Design review of a minibinder against biotin carboxyl carrier protein

The starting design is a 74-residue minibinder, two strands followed by a long helix, modelled against the biotin carboxyl carrier protein of bacterial acetyl-CoA carboxylase. All structures and effects described here come from computation, and none has been measured.

Target sequence: MDLKLIKNILDMIAESDVNEVSLEEGDFKIKVKKQGEVQQVAYTQPAAAPQAPAQPSVPAQPQQGGQPQADQSGSDDQPEGDVLKSPIVGTFYEAPSPDSDPFVKVGDKISKGDTICIVEAMKIMNEIEAEFGGTVQKILVDDGTPVEFDQPLFIIKKD

Starting design: GPPPIISYDLEVTVTVREGEYQMSKTFTRNVEVKKGDLDPVLEALMELIEKAEKKKRKMRRILRKFYKAKAAAQ

Folding the sequences together gives this model.
């Protein structure tokens, strides 16, 4: 990536009325978006209307938990941890090839940004990365199987 | 008064392809700077590009293995 090209693009967006510039070079696409001056927006705040029209004066009653009663029975065979879900519909792959080791195994310690699996859709390989550090507690799907949007894939115990 | 603050949203996407398959990754950052002071914006953008270049190597390795396995199954 050419530093002079990047600097020229930044100079152009700063000196012009455009708010966004996109550049594609080789395998890279760069987008720079200039948002307006933040302090000047604060000077135009509306006088009262956006402070919320008062809801009728229902007192701030404690929201009775309204939370569904926790169903404490019947579902405790799942290991403790956060569930990682598929962001798309596709085919789950635990490894890059049948001859390769899986990206992760149960018991592995992982760091934020580590590749944990691939979900492939229409020839687009979506790399699924750990969002936080932790330990793989369970893998909920088999290699080569279809998965749906938001389908649980892993249980990860955060560090 | 103080100079106005300008917010920049930076986005760098890297895409690798092997045959008909592809992988991509996007890195983002927001940077707020004084009007006319672009040095922090440039520094942040160069950091995103460096992250994208490192990720490109990993993604290319993964995609080549996947593509080779798919081609062998043909």
């Amino acid at each position: 990536m050419d530093l002079k090209l990047i600097k020229n693009i930044l100079d152009m967006i700063a000196e012009s009325d455009v708010n966004e510039v996109s550049l594609e070079e080789g395998d890279f696409k760069i987008k720079v978006k200039k948002q307006g001056e933040v302090q000047q927006v604060a000077y135009t705040q509306p006088a009262a209307a956006p402070q919320a029209p008062a809801q009728p004066s229902v007192p701030a009653q404690p929201q009775q938990g309204g939370q569904p009663q926790a169903d404490q029975s019947g579902s405790d065979d799942q290991p403790e941890g956060d569930v990682l879900k598929s962001p798309i519909v596709g085919t789950f792959y635990e490894a890059p090839s049948p001859d390769s080791d899986p990206f992760v195994k149960v018991g592995d310690k992982i760091s934020k940004g580590d590749t944990i699996c691939i979900v492939e859709a229409m020839k687009i390989m979506n790399e699924i990365e750990a969002e936080f550090g932790g330990t793989v507690q369970k893998i909920l799907v088999d290699d080569g199987t279809p998965v749906e949007f938001d389908q649980p894939l892993f249980i990860i115990k955060k560090d | 008064g103080p100079p106005p603050i300008i917010s920049y949203d930076l986005e760098v996407t890297v895409t690798v392809r092997e045959g008909e398959y592809q992988m991509s990754k996007t890195f983002t950052r927001n940077v707020e700077v004084k009007k006319g002071d672009l040095d922090p914006v440039l520094e942040a953008l160069m950091e995103l590009i460096e992250k994208a270049e490192k990720k490109k190597r990993k993604m290319r390795r993964i995609l080549r293995k996947f593509y080779k396995a798919k081609a062998a199954a043909q």

The binder's first strand pairs with the target backbone from Asp27 to Val38, and its second pairs with target Lys123 and Met125. The binder helix begins against the target's N-terminal helix, crosses target Phe28 and Ile30, passes the acidic Glu127 and Glu129, and ends near target Tyr93 and Pro96. Each mutant carries two binder changes and is compared with the parent sequence, meaning the best design so far.

Mutant 1. With p.Lys25Arg and p.Lys58Arg, predicted target engagement is comparable to that of the parent sequence, which stays in place. Arg25 keeps the salt bridge to target Glu129, while Arg58 keeps the hydrogen bond to target Thr115 and adds a bridge to Glu127. The start of the binder loses contacts with target Glu37 and Val38, which may offset that gain.

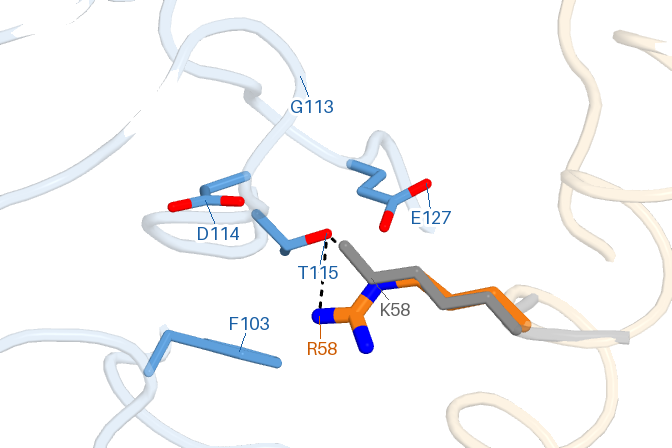
The p.Lys58Arg site with target Thr115 and Glu127, showing the old side chain in gray, the new one in orange and target residues in blue. Only one of the repeated predictions is pictured each time, with dashes for its possible hydrogen bonds; only those that persist from model to model count as bonds in the text.

Mutant 2. The computed verdict on p.Ile6Tyr with p.Glu11Asp is inconsequential, and neither is kept. Tyr6 lies against target Gly36 and Glu37, where isoleucine touched Lys34 and Glu37. The shorter Asp11 loses the salt bridge to target Lys31 but holds the backbone pairing, so that bridge appears dispensable here.

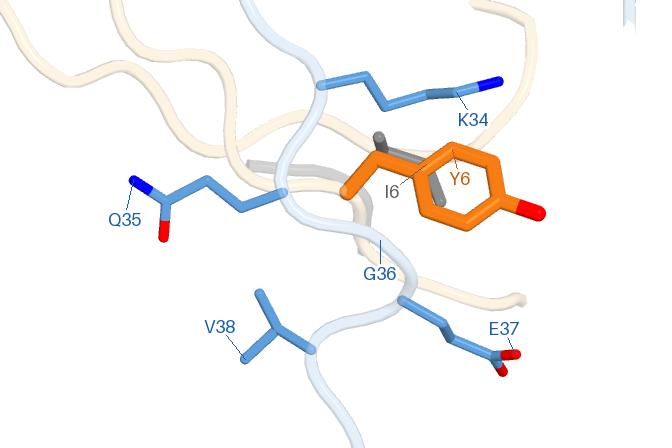
The p.Ile6Tyr site with target Lys34 through Val38.

Mutant 3. With p.Gln22Met and p.Ala69Ile, the interface is predicted to bind worse, so the parent sequence stands. Met22 reproduces glutamine's contacts with target Lys123, Ile124 and Met125. Ile69 reaches target Pro98 as well as Ser97, but binder Phe66 loses its backbone hydrogen bond to Pro96, and two binder contacts with target Glu37 disappear. The branched side chain may displace the end of the helix.

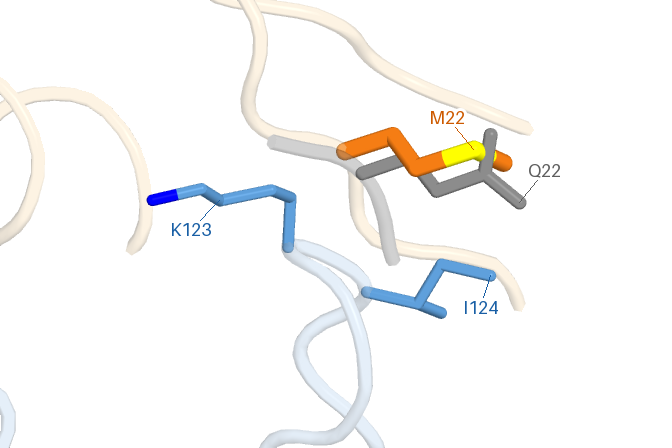
The p.Gln22Met site with target Lys123 and Ile124.

Mutant 4. Combining p.Lys58Pro and p.Ile62Phe reduces predicted engagement, and both are dropped. Phe62 adds target Pro96 to the existing Phe103 contact, but Pro58 gives up the hydrogen bond to target Thr115. Despite some gains elsewhere, the binder's first strand also loses contacts. Proline lacks the amide hydrogen a helix needs, making it the likelier cause.

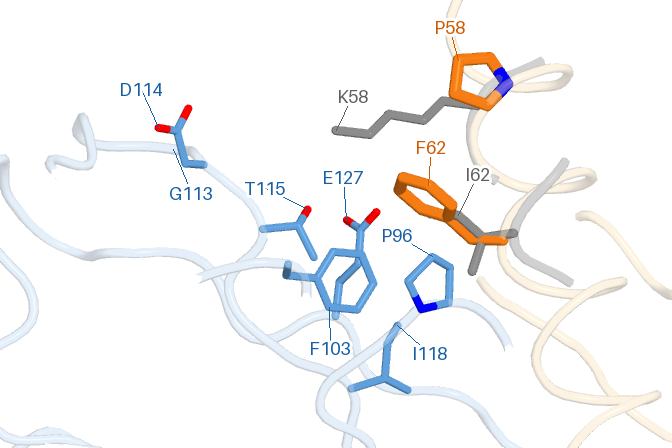
The p.Lys58Pro and p.Ile62Phe sites with target Pro96, Phe103, Thr115 and Glu127.

Mutant 5. The pair p.Val14Leu and p.Leu38Tyr is computed to be detrimental and is set aside. Leu14 touches target Asp27 and Phe28 just as valine does. Tyr38 keeps target Ala14 but loses target Leu10, suggesting that a rigid ring fits this part of the target helix less well than leucine.

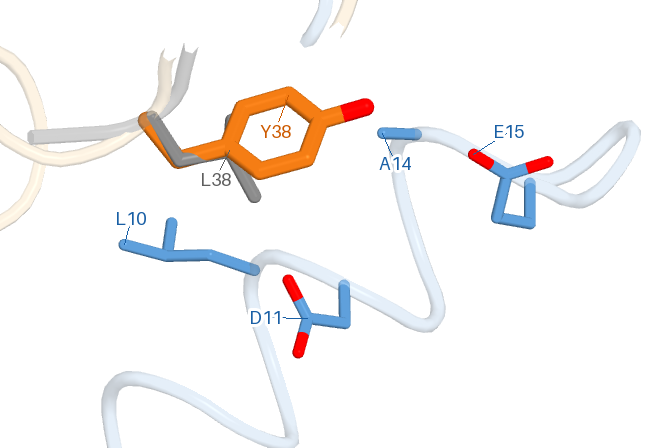
The p.Leu38Tyr site with target Leu10, Asp11, Ala14 and Glu15.

Mutant 6. With p.Tyr8Thr and p.Lys65Tyr, binding is predicted to be far worse, and the parent sequence remains. Originally, Tyr8 rests on target Lys34 and Lys65 on target Pro96. The mutant cannot be placed reliably on the target, so there are no new contacts to show whether the smaller threonine or the bulkier tyrosine is responsible.

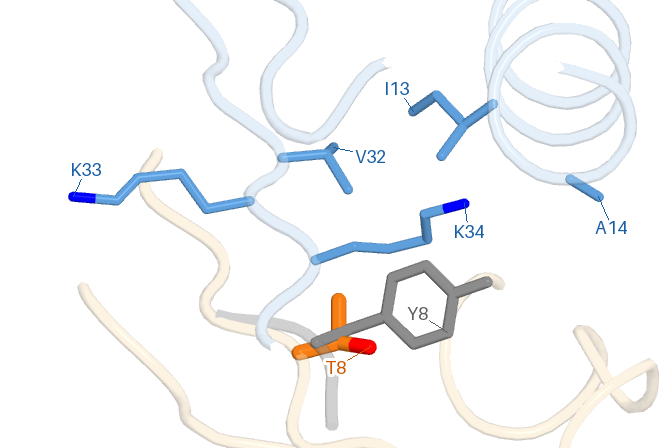
The p.Tyr8Thr site with target Ile13, Ala14 and Val32 through Lys34.

Mutant 7. Predicted engagement with p.Glu20Val and p.Ala69Gly is about level with the parent sequence, which is retained. Val20 still touches target Lys123 without the salt bridge, and Gly69 no longer rests on target Ser97. Neither lost contact seems essential, although new packing of binder Tyr21 against target Met125 may compensate.

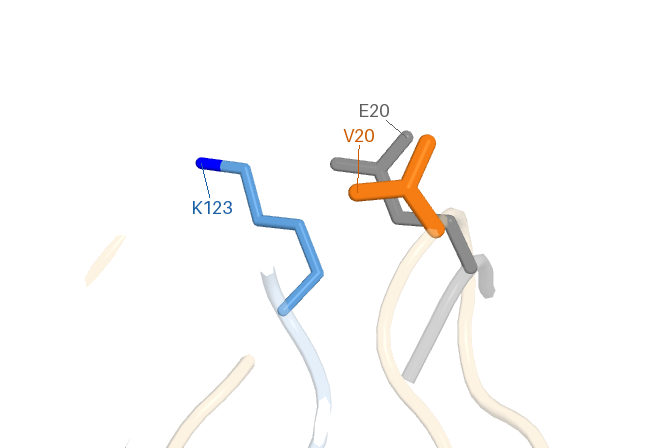
The p.Glu20Val site with target Lys123.

Mutant 8. The computed verdict on p.Ala52His with p.Ala69Ile is strongly detrimental, and both are discarded. The alanines they replace sit against target Phe28 and Ser97, respectively, and the mutant yields no dependable complex. Because mutant 3 still docks with Ile69, suspicion falls on His52, whose ring may have too little room beside target Phe28.

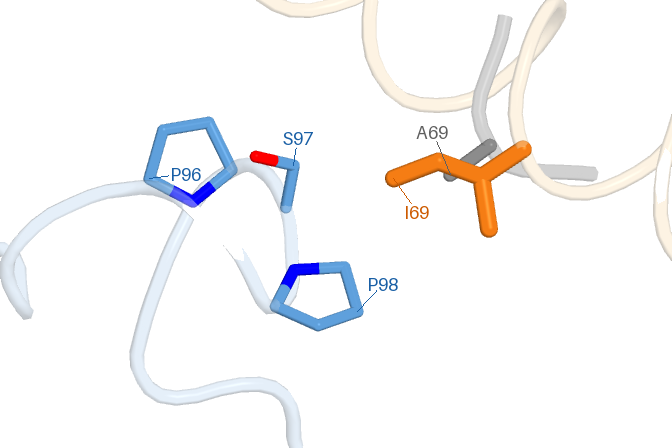
The p.Ala69Ile site with target Pro96, Ser97 and Pro98.

Mutant 9. With p.Leu38Phe and p.Lys55Asn, the modelled interface binds worse, leaving the parent sequence in place. Phe38 loses target Leu10 and keeps Ala14, as tyrosine does in mutant 5. The short, neutral Asn55 only grazes target Glu127 and Glu129, both of which lysine engages in salt bridges. Either loss could account for the decline.

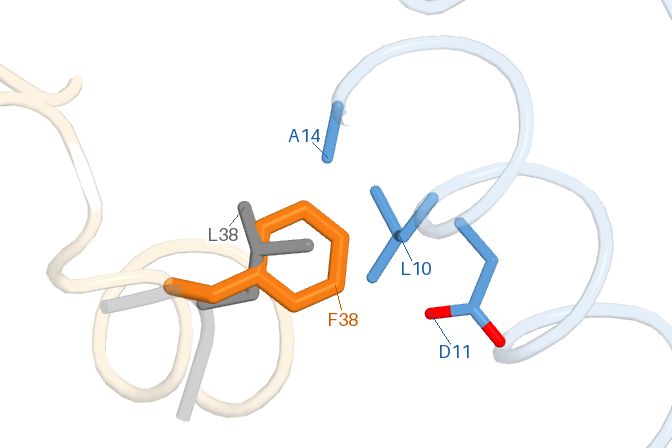
The p.Leu38Phe site with target Leu10, Asp11 and Ala14.

Mutant 10. Together, p.Tyr8Gln and p.Thr13Arg leave predicted engagement essentially unchanged and are not adopted. Gln8 still lies against target Lys34, so an aromatic ring seems unnecessary there. Arg13 preserves the pairing with target Lys29, as expected for a main-chain bond. Binder Glu11 loses its bridge to target Lys31, again with no evident net cost.

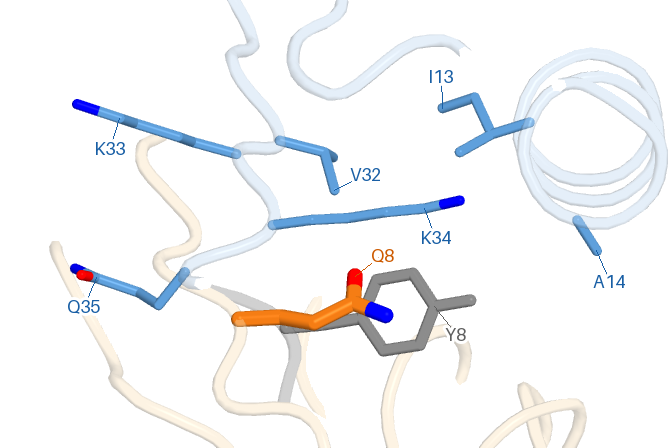
The p.Tyr8Gln site with target Ile13, Ala14 and Val32 through Gln35.

Mutant 11. The pair p.Leu42Gln and p.Phe66Met is computed to be beneficial and becomes the parent sequence. Gln42 keeps target Leu3 and Leu10 but loses target Ile6. Met66 gives up the backbone bond to target Pro96, yet packs against it and Ile118 as well as Tyr93 and Met125. Binder Tyr21 and Leu63 now reach target Met125, and binder Lys70 bridges to target Glu120. Flexible methionine plausibly lets this region settle closer, though its effect is not isolated.

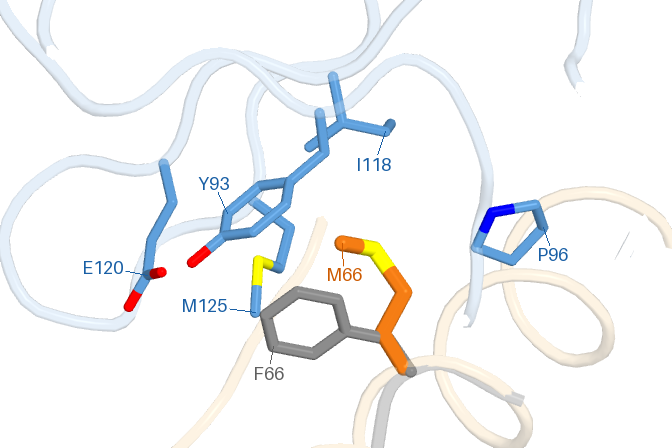
The p.Phe66Met site with target Tyr93, Pro96, Ile118, Glu120 and Met125.

Mutant 12. With p.Pro4Asn and p.Thr15Val, the interface is predicted to bind no differently, so neither is carried forward. Position 4 has no lasting target contact in either this mutant or the parent sequence. Val15, branched like threonine and similarly suited to a strand, maintains the backbone bond to target Asp27.

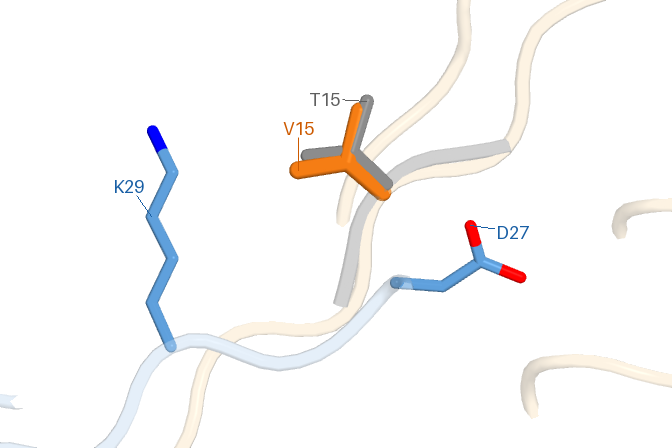
The p.Thr15Val site with target Asp27 and Lys29.

Mutant 13. Introducing p.Gln42Phe and p.Ile49Leu improves predicted engagement, and both enter the parent sequence. Phe42 trades target Leu3 for Ile6 and Lys7 while keeping target Leu10. Leu49 holds target Met1 and Ile30 but loses target Ile6. The gain may come from returning a nonpolar side chain to this largely hydrophobic helix face, from leucine's greater preference for helices, or from both.

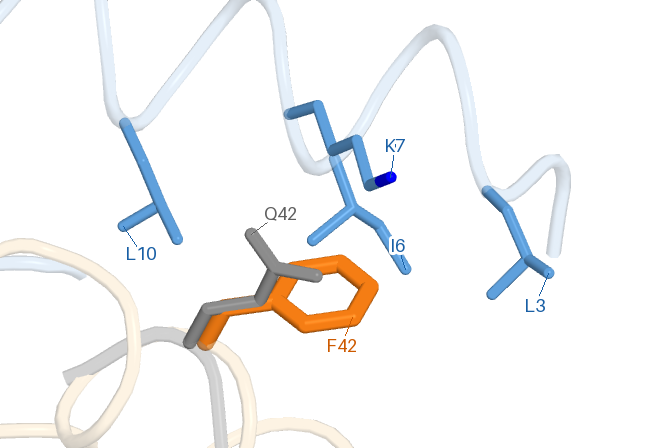
The p.Gln42Phe site with target Leu3, Ile6, Lys7 and Leu10.

Mutant 14. The computed verdict on p.Ile6Phe with p.Glu11Ile is detrimental, and neither is kept. Phe6 shifts from target Lys34 to Gly36 and Glu37, much like the tolerated tyrosine of mutant 2. Ile11 keeps the backbone pairing and packs against target Lys31 and Lys33. Removing an acid from beside these lysines may be the cost, even though the parent model shows no salt bridge there.

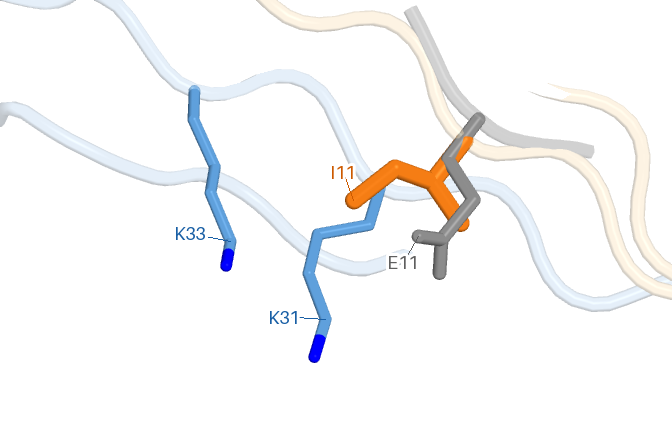
The p.Glu11Ile site with target Lys31 and Lys33.

Mutant 15. With p.Glu11Arg and p.Leu63Val, the modelled interface binds far worse, and the parent sequence stands. Arg11 retains the backbone bond but brings positive charge toward target Lys31. The shorter Val63 no longer reaches target Met125, binder Lys70 loses that contact too, and binder Asp9 loses its hydrogen bond to target Gln35. Charge repulsion and poorer packing may both contribute.

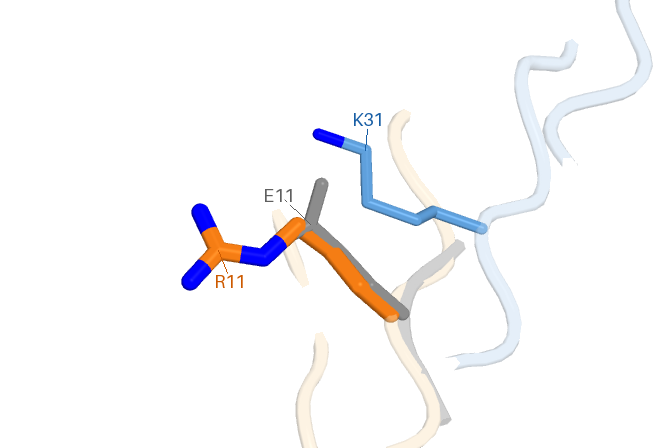
The p.Glu11Arg site with target Lys31.

Mutant 16. The combination of p.Ser7Asp and p.Tyr21Val lowers predicted engagement and is dropped. Asp7 keeps serine's contacts with target Gln35, and Val21 still touches target Lys123 and Met125. Binder Lys70 loses its hydrogen bond to target Tyr93, but the contacts at the changed positions do not explain the result.

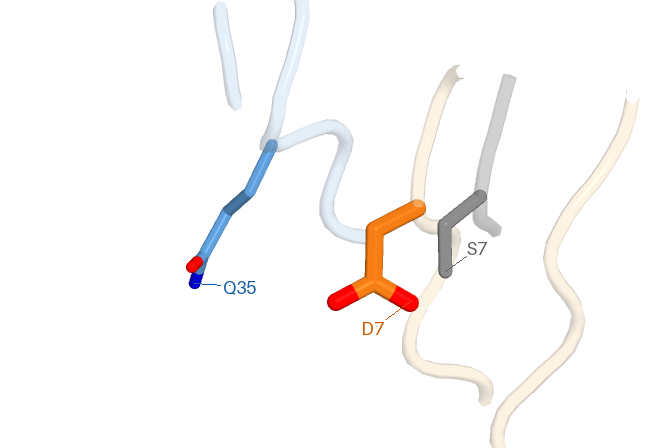
The p.Ser7Asp site with target Gln35.

Mutant 17. The pair p.Val12Thr and p.Lys56Glu is computed to be beneficial and forms the new parent sequence. Thr12, like valine, only brushes the target strand around Lys29 and Ile30. Glu56 stays against target Phe28 but replaces a salt bridge to target Asp27 with a like-charge approach, which would ordinarily be unfavorable. Binder Leu49 regains target Ile6, but the contacts otherwise offer no explanation.

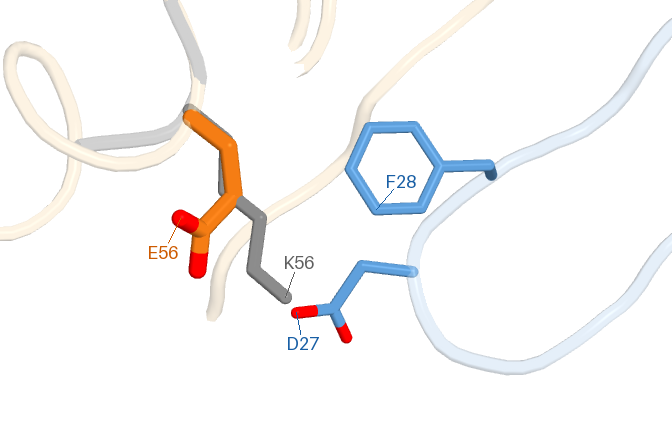
The p.Lys56Glu site with target Asp27 and Phe28.

Mutant 18. With p.Leu45Lys and p.Met59Lys, binding is predicted to be far worse, and both are discarded. No trustworthy arrangement of the complex emerges. In the parent sequence, Leu45 packs against target Ile6 and Ile30, whereas Met59 scarcely reaches target Glu127. Burying a charge at position 45 is therefore the more probable cause.

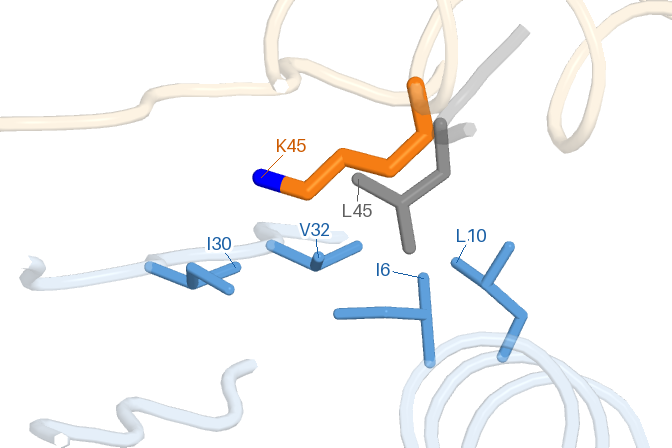
The p.Leu45Lys site with target Ile6, Leu10, Ile30 and Val32.

Mutant 19. Together, p.Glu53Ala and p.Lys70Glu sharply reduce predicted engagement, so the parent sequence is retained. Ala53 loses most of glutamate's contact with target Phe28. Glu70 gives up all that lysine provides: the hydrogen bond to target Tyr93, the bridge to Glu120 and the packing on Met125. Charge reversal beside target Glu120 probably matters most, though the changes are not tested separately.

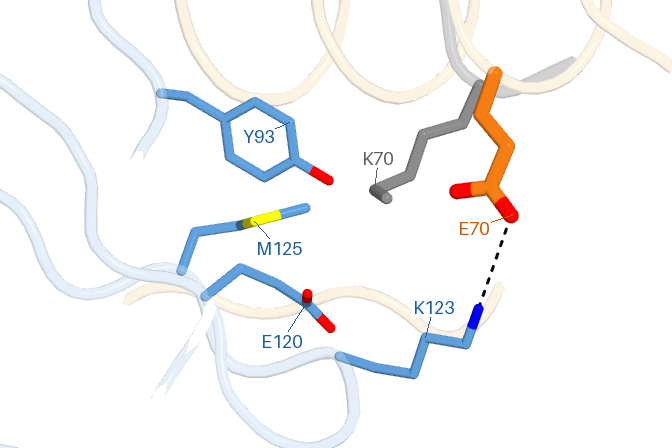
The p.Lys70Glu site with target Tyr93, Glu120, Lys123 and Met125.

The best design overall is mutant 17, carrying p.Val12Thr, p.Leu42Phe, p.Ile49Leu, p.Lys56Glu and p.Phe66Met relative to the start. It is predicted to bind far better than the starting design, and its interface is modelled with confidence.

Final design: GPPPIISYDLETTVTVREGEYQMSKTFTRNVEVKKGDLDPVFEALMELLEKAEKKERKMRRILRKMYKAKAAAQ

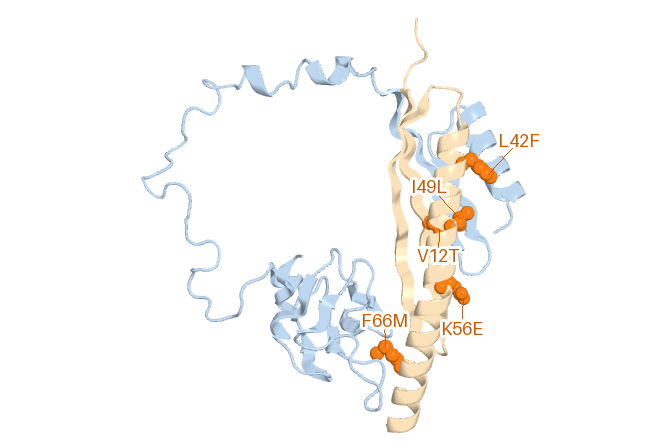
The final complex, with the target in pale blue, the binder in pale orange and side chains that differ from the start as orange spheres.

The predictions favor a binder that pairs its backbone with target Asp27 to Val38 and with Lys123 and Met125. Side chains along these strands have some latitude, though binder position 11 fares best with an acid near target Lys31. Against the target's N-terminal helix and Ile30, the favored surface is nonpolar: Leu38, Phe42, Leu45 and Leu49 on the binder. Beside target Phe28, it is a small Ala52 with a longer Glu53.

Further along the binder, the models favor Leu63 and a flexible Met66 around target Met125, with Lys55 facing target Glu127 and Glu129 and Lys70 facing target Glu120. Since every change is tested in a pair, individual assignments remain inferences. On that basis, the predictions argue against rings at binder positions 38 and 52, a charge at 45, proline at 58, extra bulk at 69, a shorter side chain at 63, and loss of the positive charge at 55 or 70.